Scientist: One isoleucine stands out at this site, sitting on a strand beside helices crowded with glutamates. The target is prefoldin subunit 4 from Osteoglossocephalai, and the binder is an antibody Fv, numbered sequentially along each chain.

The target sequence is MAATMKGPVAVEDVNVTFEDQQKINKFARNTSRMTELKNEIEAKKKTLQNLQDASDDLMMFDDDSLLIPYQIGDVFISHTQEETQEMLEAAKETLEQEVKGLEDRVSAIQQLLGDLKVQLYAKFGNNINLEADES

The starting Fv is VH: EVKLVESGGDLVKPGGSLKLSCAASGFTFSDHWMSWVRQTPDKRLEWVATISKDDDLTYYPDSVKGRFTISRDNAKNTLYLQMSSLKSEDTAMYYCARQDYFRGGLIVYWGQGTTVTVSS VL: DIELTQSPSSLTVTAGEKVTMSCKSSQSLTSSSKKIKLLTWYQQKPGQPPKLLIYWASKRYSGVPDRFTGSGSGRDFTLTISSVQAEDLAVYYCQNSRFLRLTFGAGTKLELK

Modelled complex:
Amino acid sequence: MAATMKGPVAVEDVNVTFEDQQKINKFARNTSRMTELKNEIEAKKKTLQNLQDASDDLMMFDDDSLLIPYQIGDVFISHTQEETQEMLEAAKETLEQEVKGLEDRVSAIQQLLGDLKVQLYAKFGNNINLEADES
Amino acid sequence: EVKLVESGGDLVKPGGSLKLSCAASGFTFSDHWMSWVRQTPDKRLEWVATISKDDDLTYYPDSVKGRFTISRDNAKNTLYLQMSSLKSEDTAMYYCARQDYFRGGLIVYWGQGTTVTVSS
Amino acid sequence: DIELTQSPSSLTVTAGEKVTMSCKSSQSLTSSSKKIKLLTWYQQKPGQPPKLLIYWASKRYSGVPDRFTGSGSGRDFTLTISSVQAEDLAVYYCQNSRFLRLTFGAGTKLELK
Repeated sequence: MAATMKGPVAVEDVNVTFEDQQKINKFARNTSRMTELKNEIEAKKKTLQNLQDASDDLMMFDDDSLLIPYQIGDVFISHTQEETQEMLEAAKETLEQEVKGLEDRVSAIQQLLGDLKVQLYAKFGNNINLEADES
Repeated sequence: EVKLVESGGDLVKPGGSLKLSCAASGFTFSDHWMSWVRQTPDKRLEWVATISKDDDLTYYPDSVKGRFTISRDNAKNTLYLQMSSLKSEDTAMYYCARQDYFRGGLIVYWGQGTTVTVSS
Repeated sequence: DIELTQSPSSLTVTAGEKVTMSCKSSQSLTSSSKKIKLLTWYQQKPGQPPKLLIYWASKRYSGVPDRFTGSGSGRDFTLTISSVQAEDLAVYYCQNSRFLRLTFGAGTKLELK
């Protein structure tokens, strides 16, 4: 958990309101969500590299009459070599935009977490730990 | 056979809310990006919302951002559009649409549509 | 967002005539590698939802007659019907299919005399 009060029920001397608990929970949820998004971004960047590698491999064997199976996600596709190159290019364009959208979402969460850190440290100081334990 | 069946269109007053549904069948719903596209009375097509297959990205034009929310329930094979703060310019036929990720942001399958009318 | 401008807004022609309509994009729809042109055309007949006609600027979708030809690149695209048939009465829309924020042209209405 990325957001903890020190010790179990530890801050009996610090008045934690319902609103404070909501902010702590929001911080924890968004930290977890950011980690999930970062993992997804990494997986999709690997997929982008695999699409580029497949595109490069197809250029070595330029035979339009050959049906070429390839996999994107869970789907196998068999098409002519020209169609396969075009579909790989279209998929790369879409995937690049998808990665950009996920990166933008991570940036928005980072800003939210920064804002919450300021508020929670201002109130609780040394009584709260908001530093991420990155893996 | 791919089928997309919209429901929930109604007559509502300005400022009101409405939730549209789209029941999907004939394909693996959770593998596909989905969109809502509306057709206004003057026959213009307007994109309204897109949602990723994993429910982690949503996109809206400025005309509906903040007022409309696209969502999906992959266990129920259902796409939703929650509309609030409705305006007369939201009057349209609303289509559920399945995007073709492998050919870019194009749409092969459209539903039959559900009509939303916003009138005093 | 990408703006798409279609012209003309309507056409009235005799069956058998050649028809050309234009779609102009505010930004290039050519892919990053320059291999494909991500512009889509739809046909919508009265009382029906739109139907996919042309993708990647020039590829006919399955079942589309060969009298329909798409062309163009960059920002300028054209749909041509070489010999208009009675069943071609429809509104034709172009769509930006390069970007995840989809946009449509206003349409070109084809009417027969």

Colleague: That isoleucine is the target's I72. All structures and binding effects here are computed, not measured. Binder residues carry a VH or VL label, and unlabelled ones belong to the target.

Scientist: With the starting design as the current lead, do VL L38R, R98N and L100T improve or spoil predicted binding?

Colleague: They spoil it badly, leaving no reliable pose. In the lead, VL L38 packs against E93, VL R98 forms a salt bridge with it, and VL L100 lies against Q97. Losing that packing and charge pairing may be responsible.

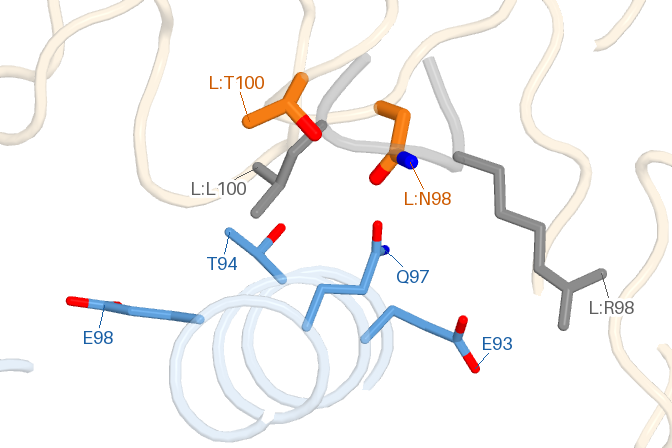
VL R98N and L100T overlaid on the lead's pose near E93 and Q97, with old side chains gray, new ones orange and target residues blue. Only one of the repeated predictions is pictured each time, with dashes for its possible hydrogen bonds; only those that persist from model to model count as bonds in the text.

Scientist: Is VH D54Q with VL I36N and W56N predicted to bind more or less avidly?

Colleague: Far less avidly, with no dependable placement. VH D54Q removes a negative charge near E40, but VL I36 and W56 together cover E86, M87, E89 and A90. Small, polar asparagines probably cover that surface poorly.

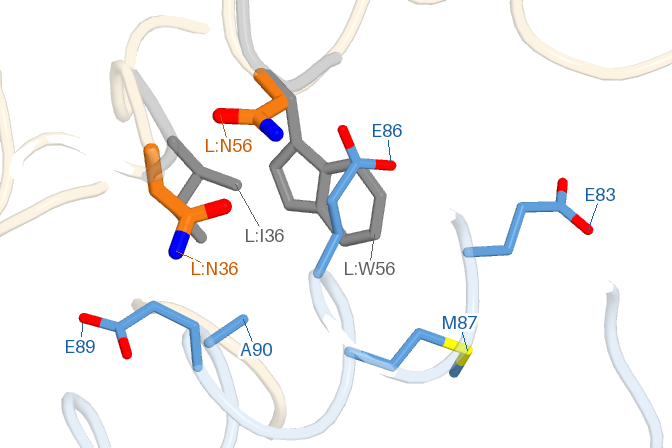
VL I36N and W56N overlaid on the lead's pose near E86, M87 and A90.

Scientist: Would VH L57I and Y59D make the modelled hold firmer?

Colleague: No, much weaker, and the pose becomes uncertain. VH L57 rests on E98, G101 and L102, while VH Y59 only grazes the helix. Altered branching or added negative charge could each hurt.

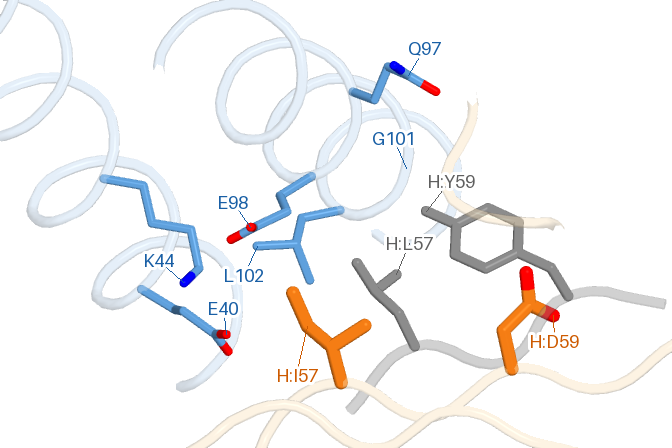
VH L57I and Y59D near Q97, E98, G101 and L102.

Scientist: Do VH D31N and R103G with VL S32Y leave predicted binding intact?

Colleague: No, they impair it severely, and no convincing complex forms. The two VH residues make little contact, but VL S32 hydrogen-bonds to E93 through backbone and side chain. Tyrosine may be too long to reproduce that.

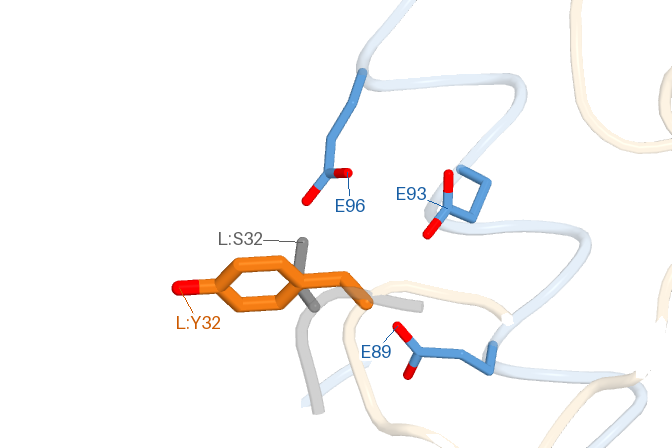
VL S32Y near E89, E93 and E96.

Scientist: Would a variant with VH Y101I and R103H be expected to outcompete the current lead?

Colleague: No, it would plausibly lose by far, as its position is unresolved. VH Y101 packs on T94 and hydrogen-bonds to E98. Isoleucine has no hydroxyl for that bond, though the other mutation may contribute too.

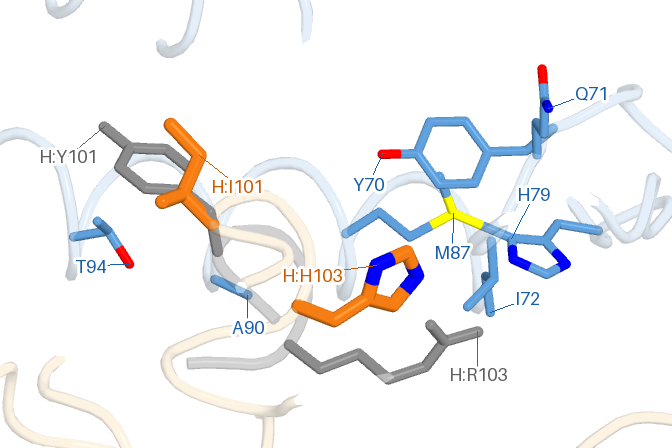
VH Y101I and R103H near I72, M87 and T94.

Scientist: Do VH D54N and F102N with VL F99Y help or harm in the predictions?

Colleague: They harm greatly, leaving no trustworthy pose. VH F102 lies against I72 and M87, a hydrophobic patch that asparagine probably suits poorly. The other two mutations are chemically milder.

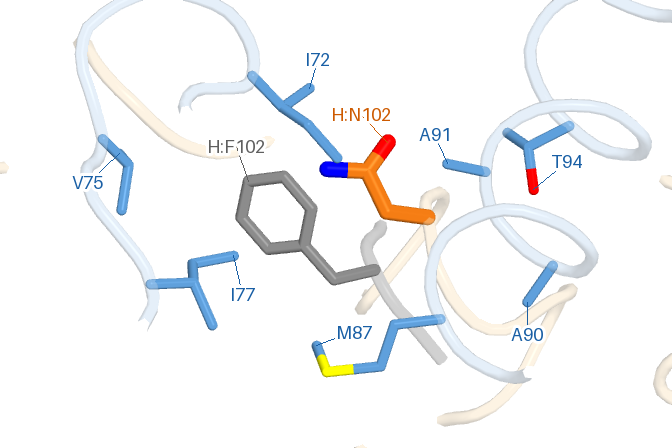
VH F102N overlaid on the lead's pose near I72 and M87.

Scientist: Is modelled binding stronger or weaker with VL S33R and F99D?

Colleague: Much weaker, with no settled pose. Arginine looks attractive near glutamate, but VL S33 already makes short-reach hydrogen bonds to E89. VL F99D also brings negative charge toward an acidic helix.

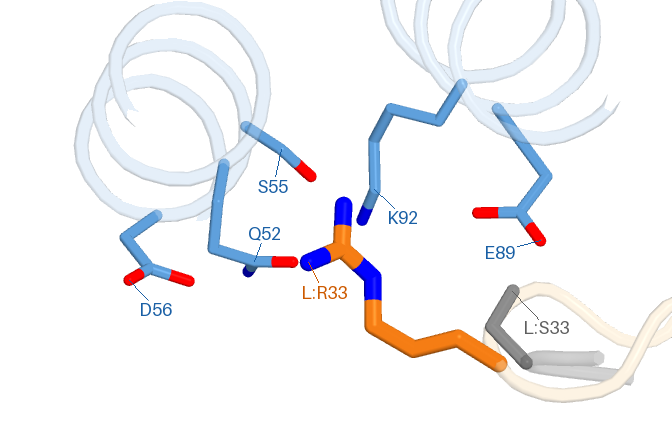
VL S33R overlaid on the lead's pose near E89 and K92.

Scientist: With VH F102S and R103I, would the predicted grip tighten?

Colleague: No, it loosens sharply, and the Fv cannot be placed reliably. Again the VH F102 ring is removed from I72 and M87. A new hydrophobic residue next door apparently does not compensate.

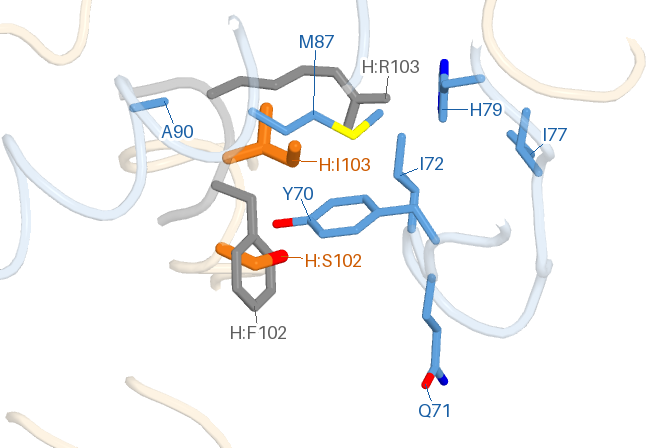
VH F102S and R103I near I72, H79 and M87.

Scientist: Does computed binding survive VH D54T and VL S33G?

Colleague: No, it suffers heavily, and the docking is uncertain. Glycine lacks the hydroxyl that VL S33 offers E89 and may loosen the loop. Removing the VH D54 charge near E40 brings no rescue.

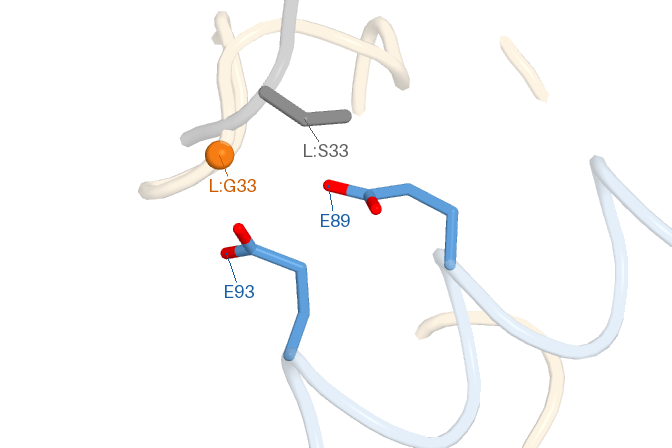
VL S33G overlaid on the lead's pose near E89 and E93.

Scientist: Would VL I36M with F99H beat the current lead in the predictions?

Colleague: No, it falls far behind, without a credible pose. Methionine keeps VL position 36 hydrophobic beside E86, E89 and A90, and VL F99 only brushes Q97. The contacts don't explain so large a loss.

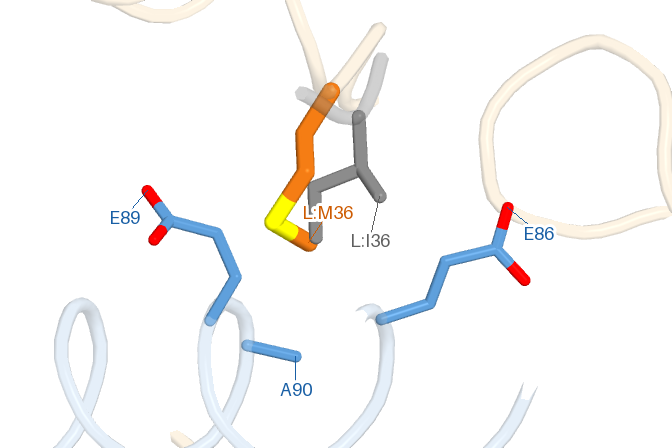
VL I36M overlaid on the lead's pose near E86, E89 and A90.

Scientist: Do VH Y59K and Y101D with VL S31R improve or spoil modelled binding?

Colleague: They spoil it badly, and no clear arrangement emerges. VH Y101D replaces a hydrogen-bond donor to E98 with a charge that should repel it. VL S31R also removes a serine bonded to E89.

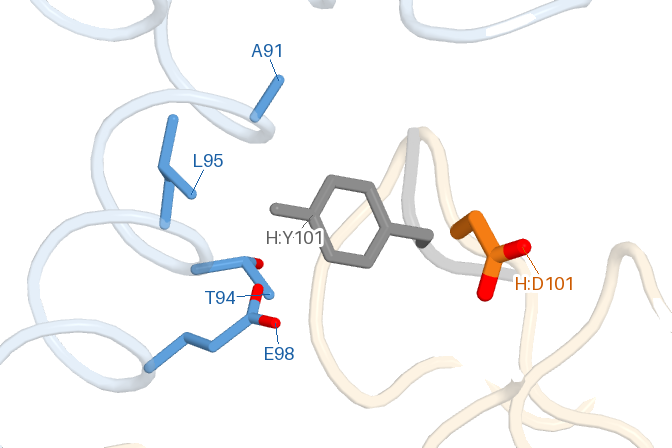
VH Y101D overlaid on the lead's pose near T94 and E98.

Scientist: Is VH D56L with VL I36L and L38F expected to bind more or less avidly?

Colleague: More avidly, and it becomes the current lead. VH D56 sat near the like-charged E40. Leucine instead packs on L37, E40 and L102, keeping the backbone hydrogen bond to R105. VL L36 retains isoleucine's contacts, and VL F38 reaches A90 as well as E93. Less repulsion and fuller packing probably help, but the mutations share the credit.

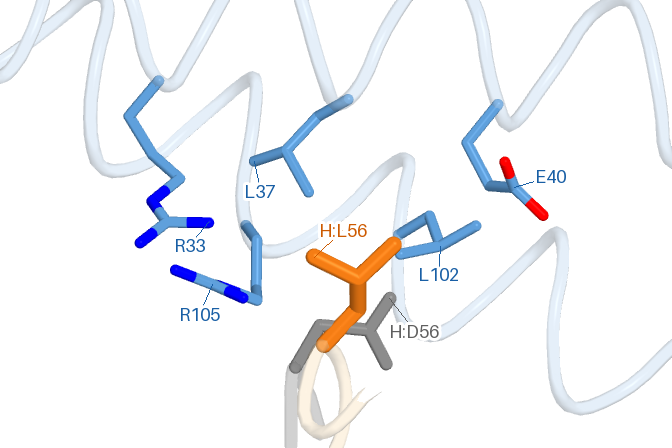
VH D56L near L37, E40, L102 and R105.

Scientist: Would adding VH F27Q and F102Y give a firmer predicted hold?

Colleague: No, about as firm as before, so neither is kept. VH position 27 has no steady contact either way. In this lead VH F102 packs on A91, and tyrosine touches both A91 and I72, suggesting that either ring serves. VH D54 also gains a salt bridge with K44, without overall benefit.

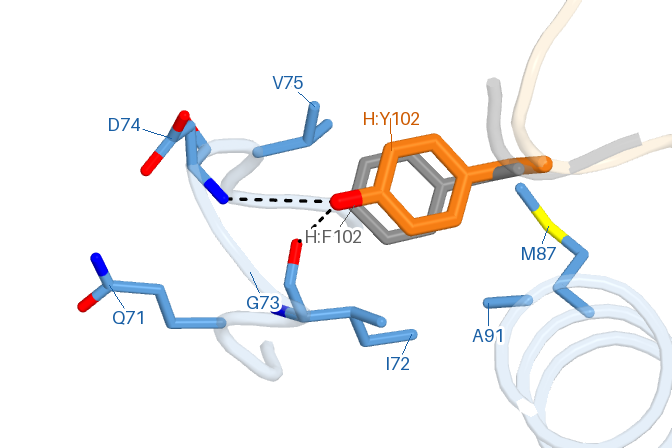
VH F102Y near I72, M87 and A91.

Scientist: Do VH L57I and VL R98K leave modelled binding intact?

Colleague: No, they impair it, and the current lead stays. Isoleucine keeps E98 and L102 but loses G101. Lysine only skims E93, where arginine made a salt bridge, and VH Y101 stops packing on E98. Even conservative swaps seem to lack the needed shape or reach.

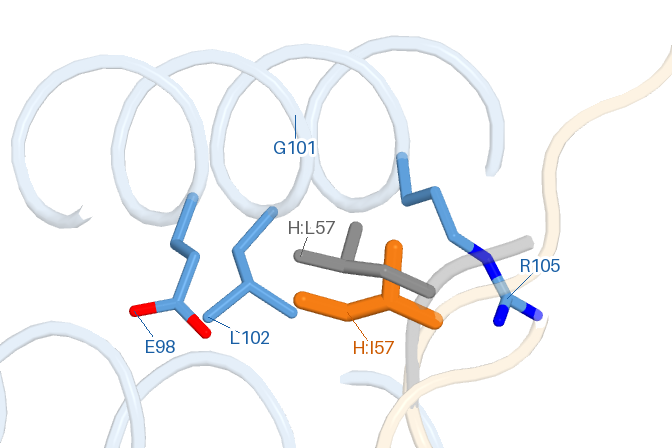
VH L57I near E98, G101 and L102.

Scientist: Would VH L56D with R103H be predicted to outcompete the current lead?

Colleague: No, it would plausibly lose. Aspartate keeps the backbone bond to R105 but gives up leucine's packing and again puts like charge beside E40. VH H103 packs on I72, and VH D100 and Y109 gain backbone partners at G73 and D74, apparently too little to compensate.

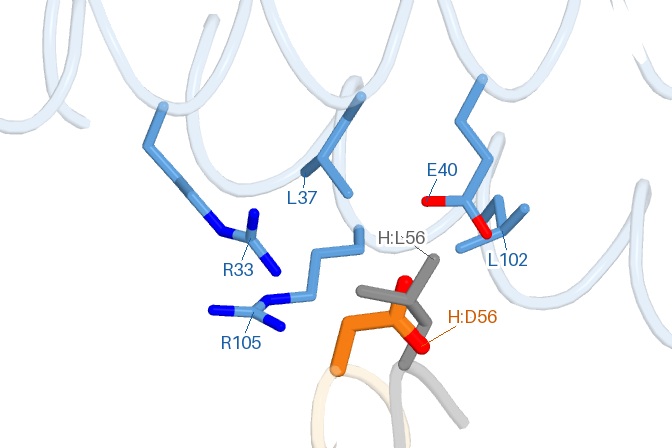
VH L56D near L37, E40, L102 and R105.

Scientist: Does VH L56D paired with VL L36R help or harm predicted binding?

Colleague: It harms greatly, leaving no reliable pose. The previous trial also carries VH L56D and loses less, which casts suspicion on the arginine. Despite neighbouring E86 and E89, VL position 36 may need compact packing against A90 more than a positive charge.

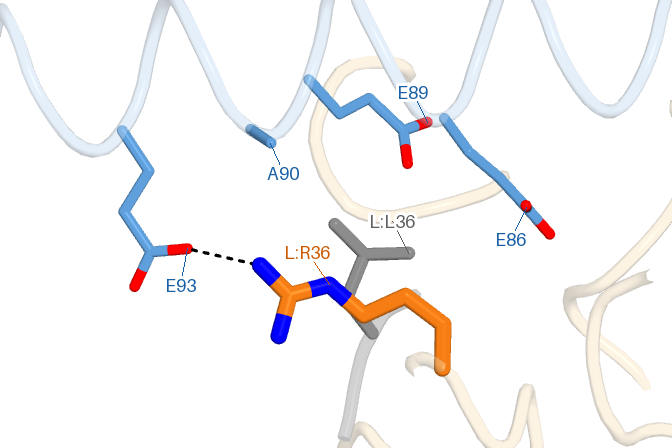
VL L36R near E86, E89 and A90.

Scientist: Is computed binding stronger or weaker with VH G105P and VL K59R?

Colleague: Stronger, and this becomes the current lead. VL R59 keeps the salt bridge that lysine made with E86. VH P105 lightly touches T94, where glycine had no steady contact, and may stiffen CDR-H3. VL R98 gains a backbone hydrogen bond to Q97, while VL F99 stops packing there. Neither mutation is tested alone.

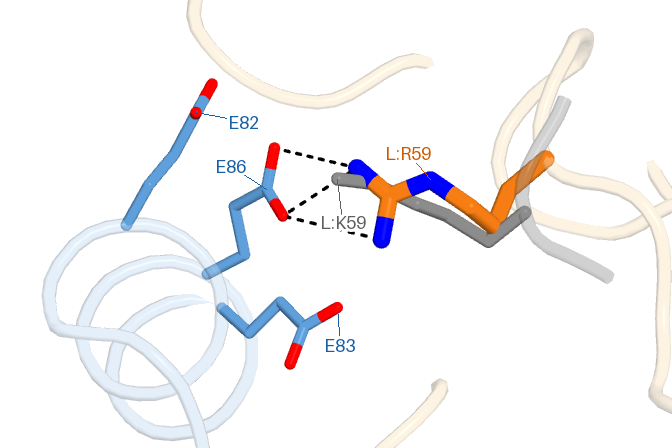
VL K59R near E82, E83 and E86.

Scientist: Which design is best overall?

Colleague: That one, carrying VH D56L and G105P with VL I36L, L38F and K59R. It is predicted to bind far better than the start, with moderate confidence in the modelled interface.

Its sequence is VH: EVKLVESGGDLVKPGGSLKLSCAASGFTFSDHWMSWVRQTPDKRLEWVATISKDDLLTYYPDSVKGRFTISRDNAKNTLYLQMSSLKSEDTAMYYCARQDYFRGPLIVYWGQGTTVTVSS VL: DIELTQSPSSLTVTAGEKVTMSCKSSQSLTSSSKKLKFLTWYQQKPGQPPKLLIYWASRRYSGVPDRFTGSGSGRDFTLTISSVQAEDLAVYYCQNSRFLRLTFGAGTKLELK

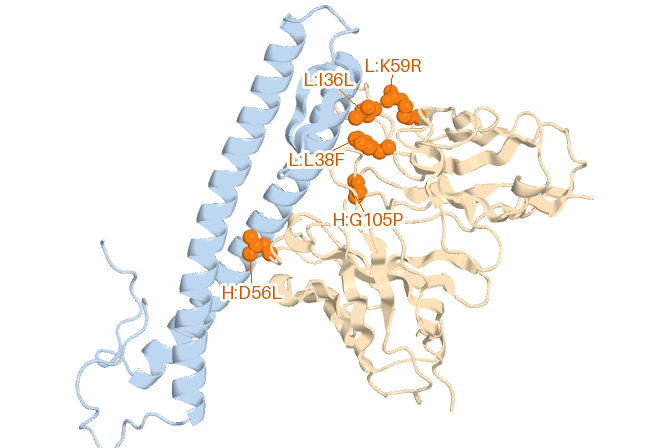
The whole final complex, with the target pale blue, the binder pale orange and side chains that differ from the start as orange spheres.

Scientist: What does this target want from a binder?

Colleague: The predictions favor nonpolar packing along its acidic helices, with precisely placed polar partners, though every trial combines mutations. In VH, that means leucine at 56 against E40, leucine at 57 over E98, G101 and L102, tyrosine at 101 bonding to E98, and an aromatic ring at 102 by I72, M87 and A91. Proline at 105 accompanies a gain.

In VL, they favor serines at 31 to 33 beside E89 and E93, leucine at 36 and phenylalanine at 38 around A90, and tryptophan at 56 on E86 and M87. Arginine suits 59, opposite E86, and arginine at 98 and leucine at 100 meet Q97.

They disfavor aspartate at VH 56 or 101, small polar replacements for the contacting rings, and arginine at VL 31, 33, 36 or 38. On this acidic surface, positive charge does not appear to substitute for fit.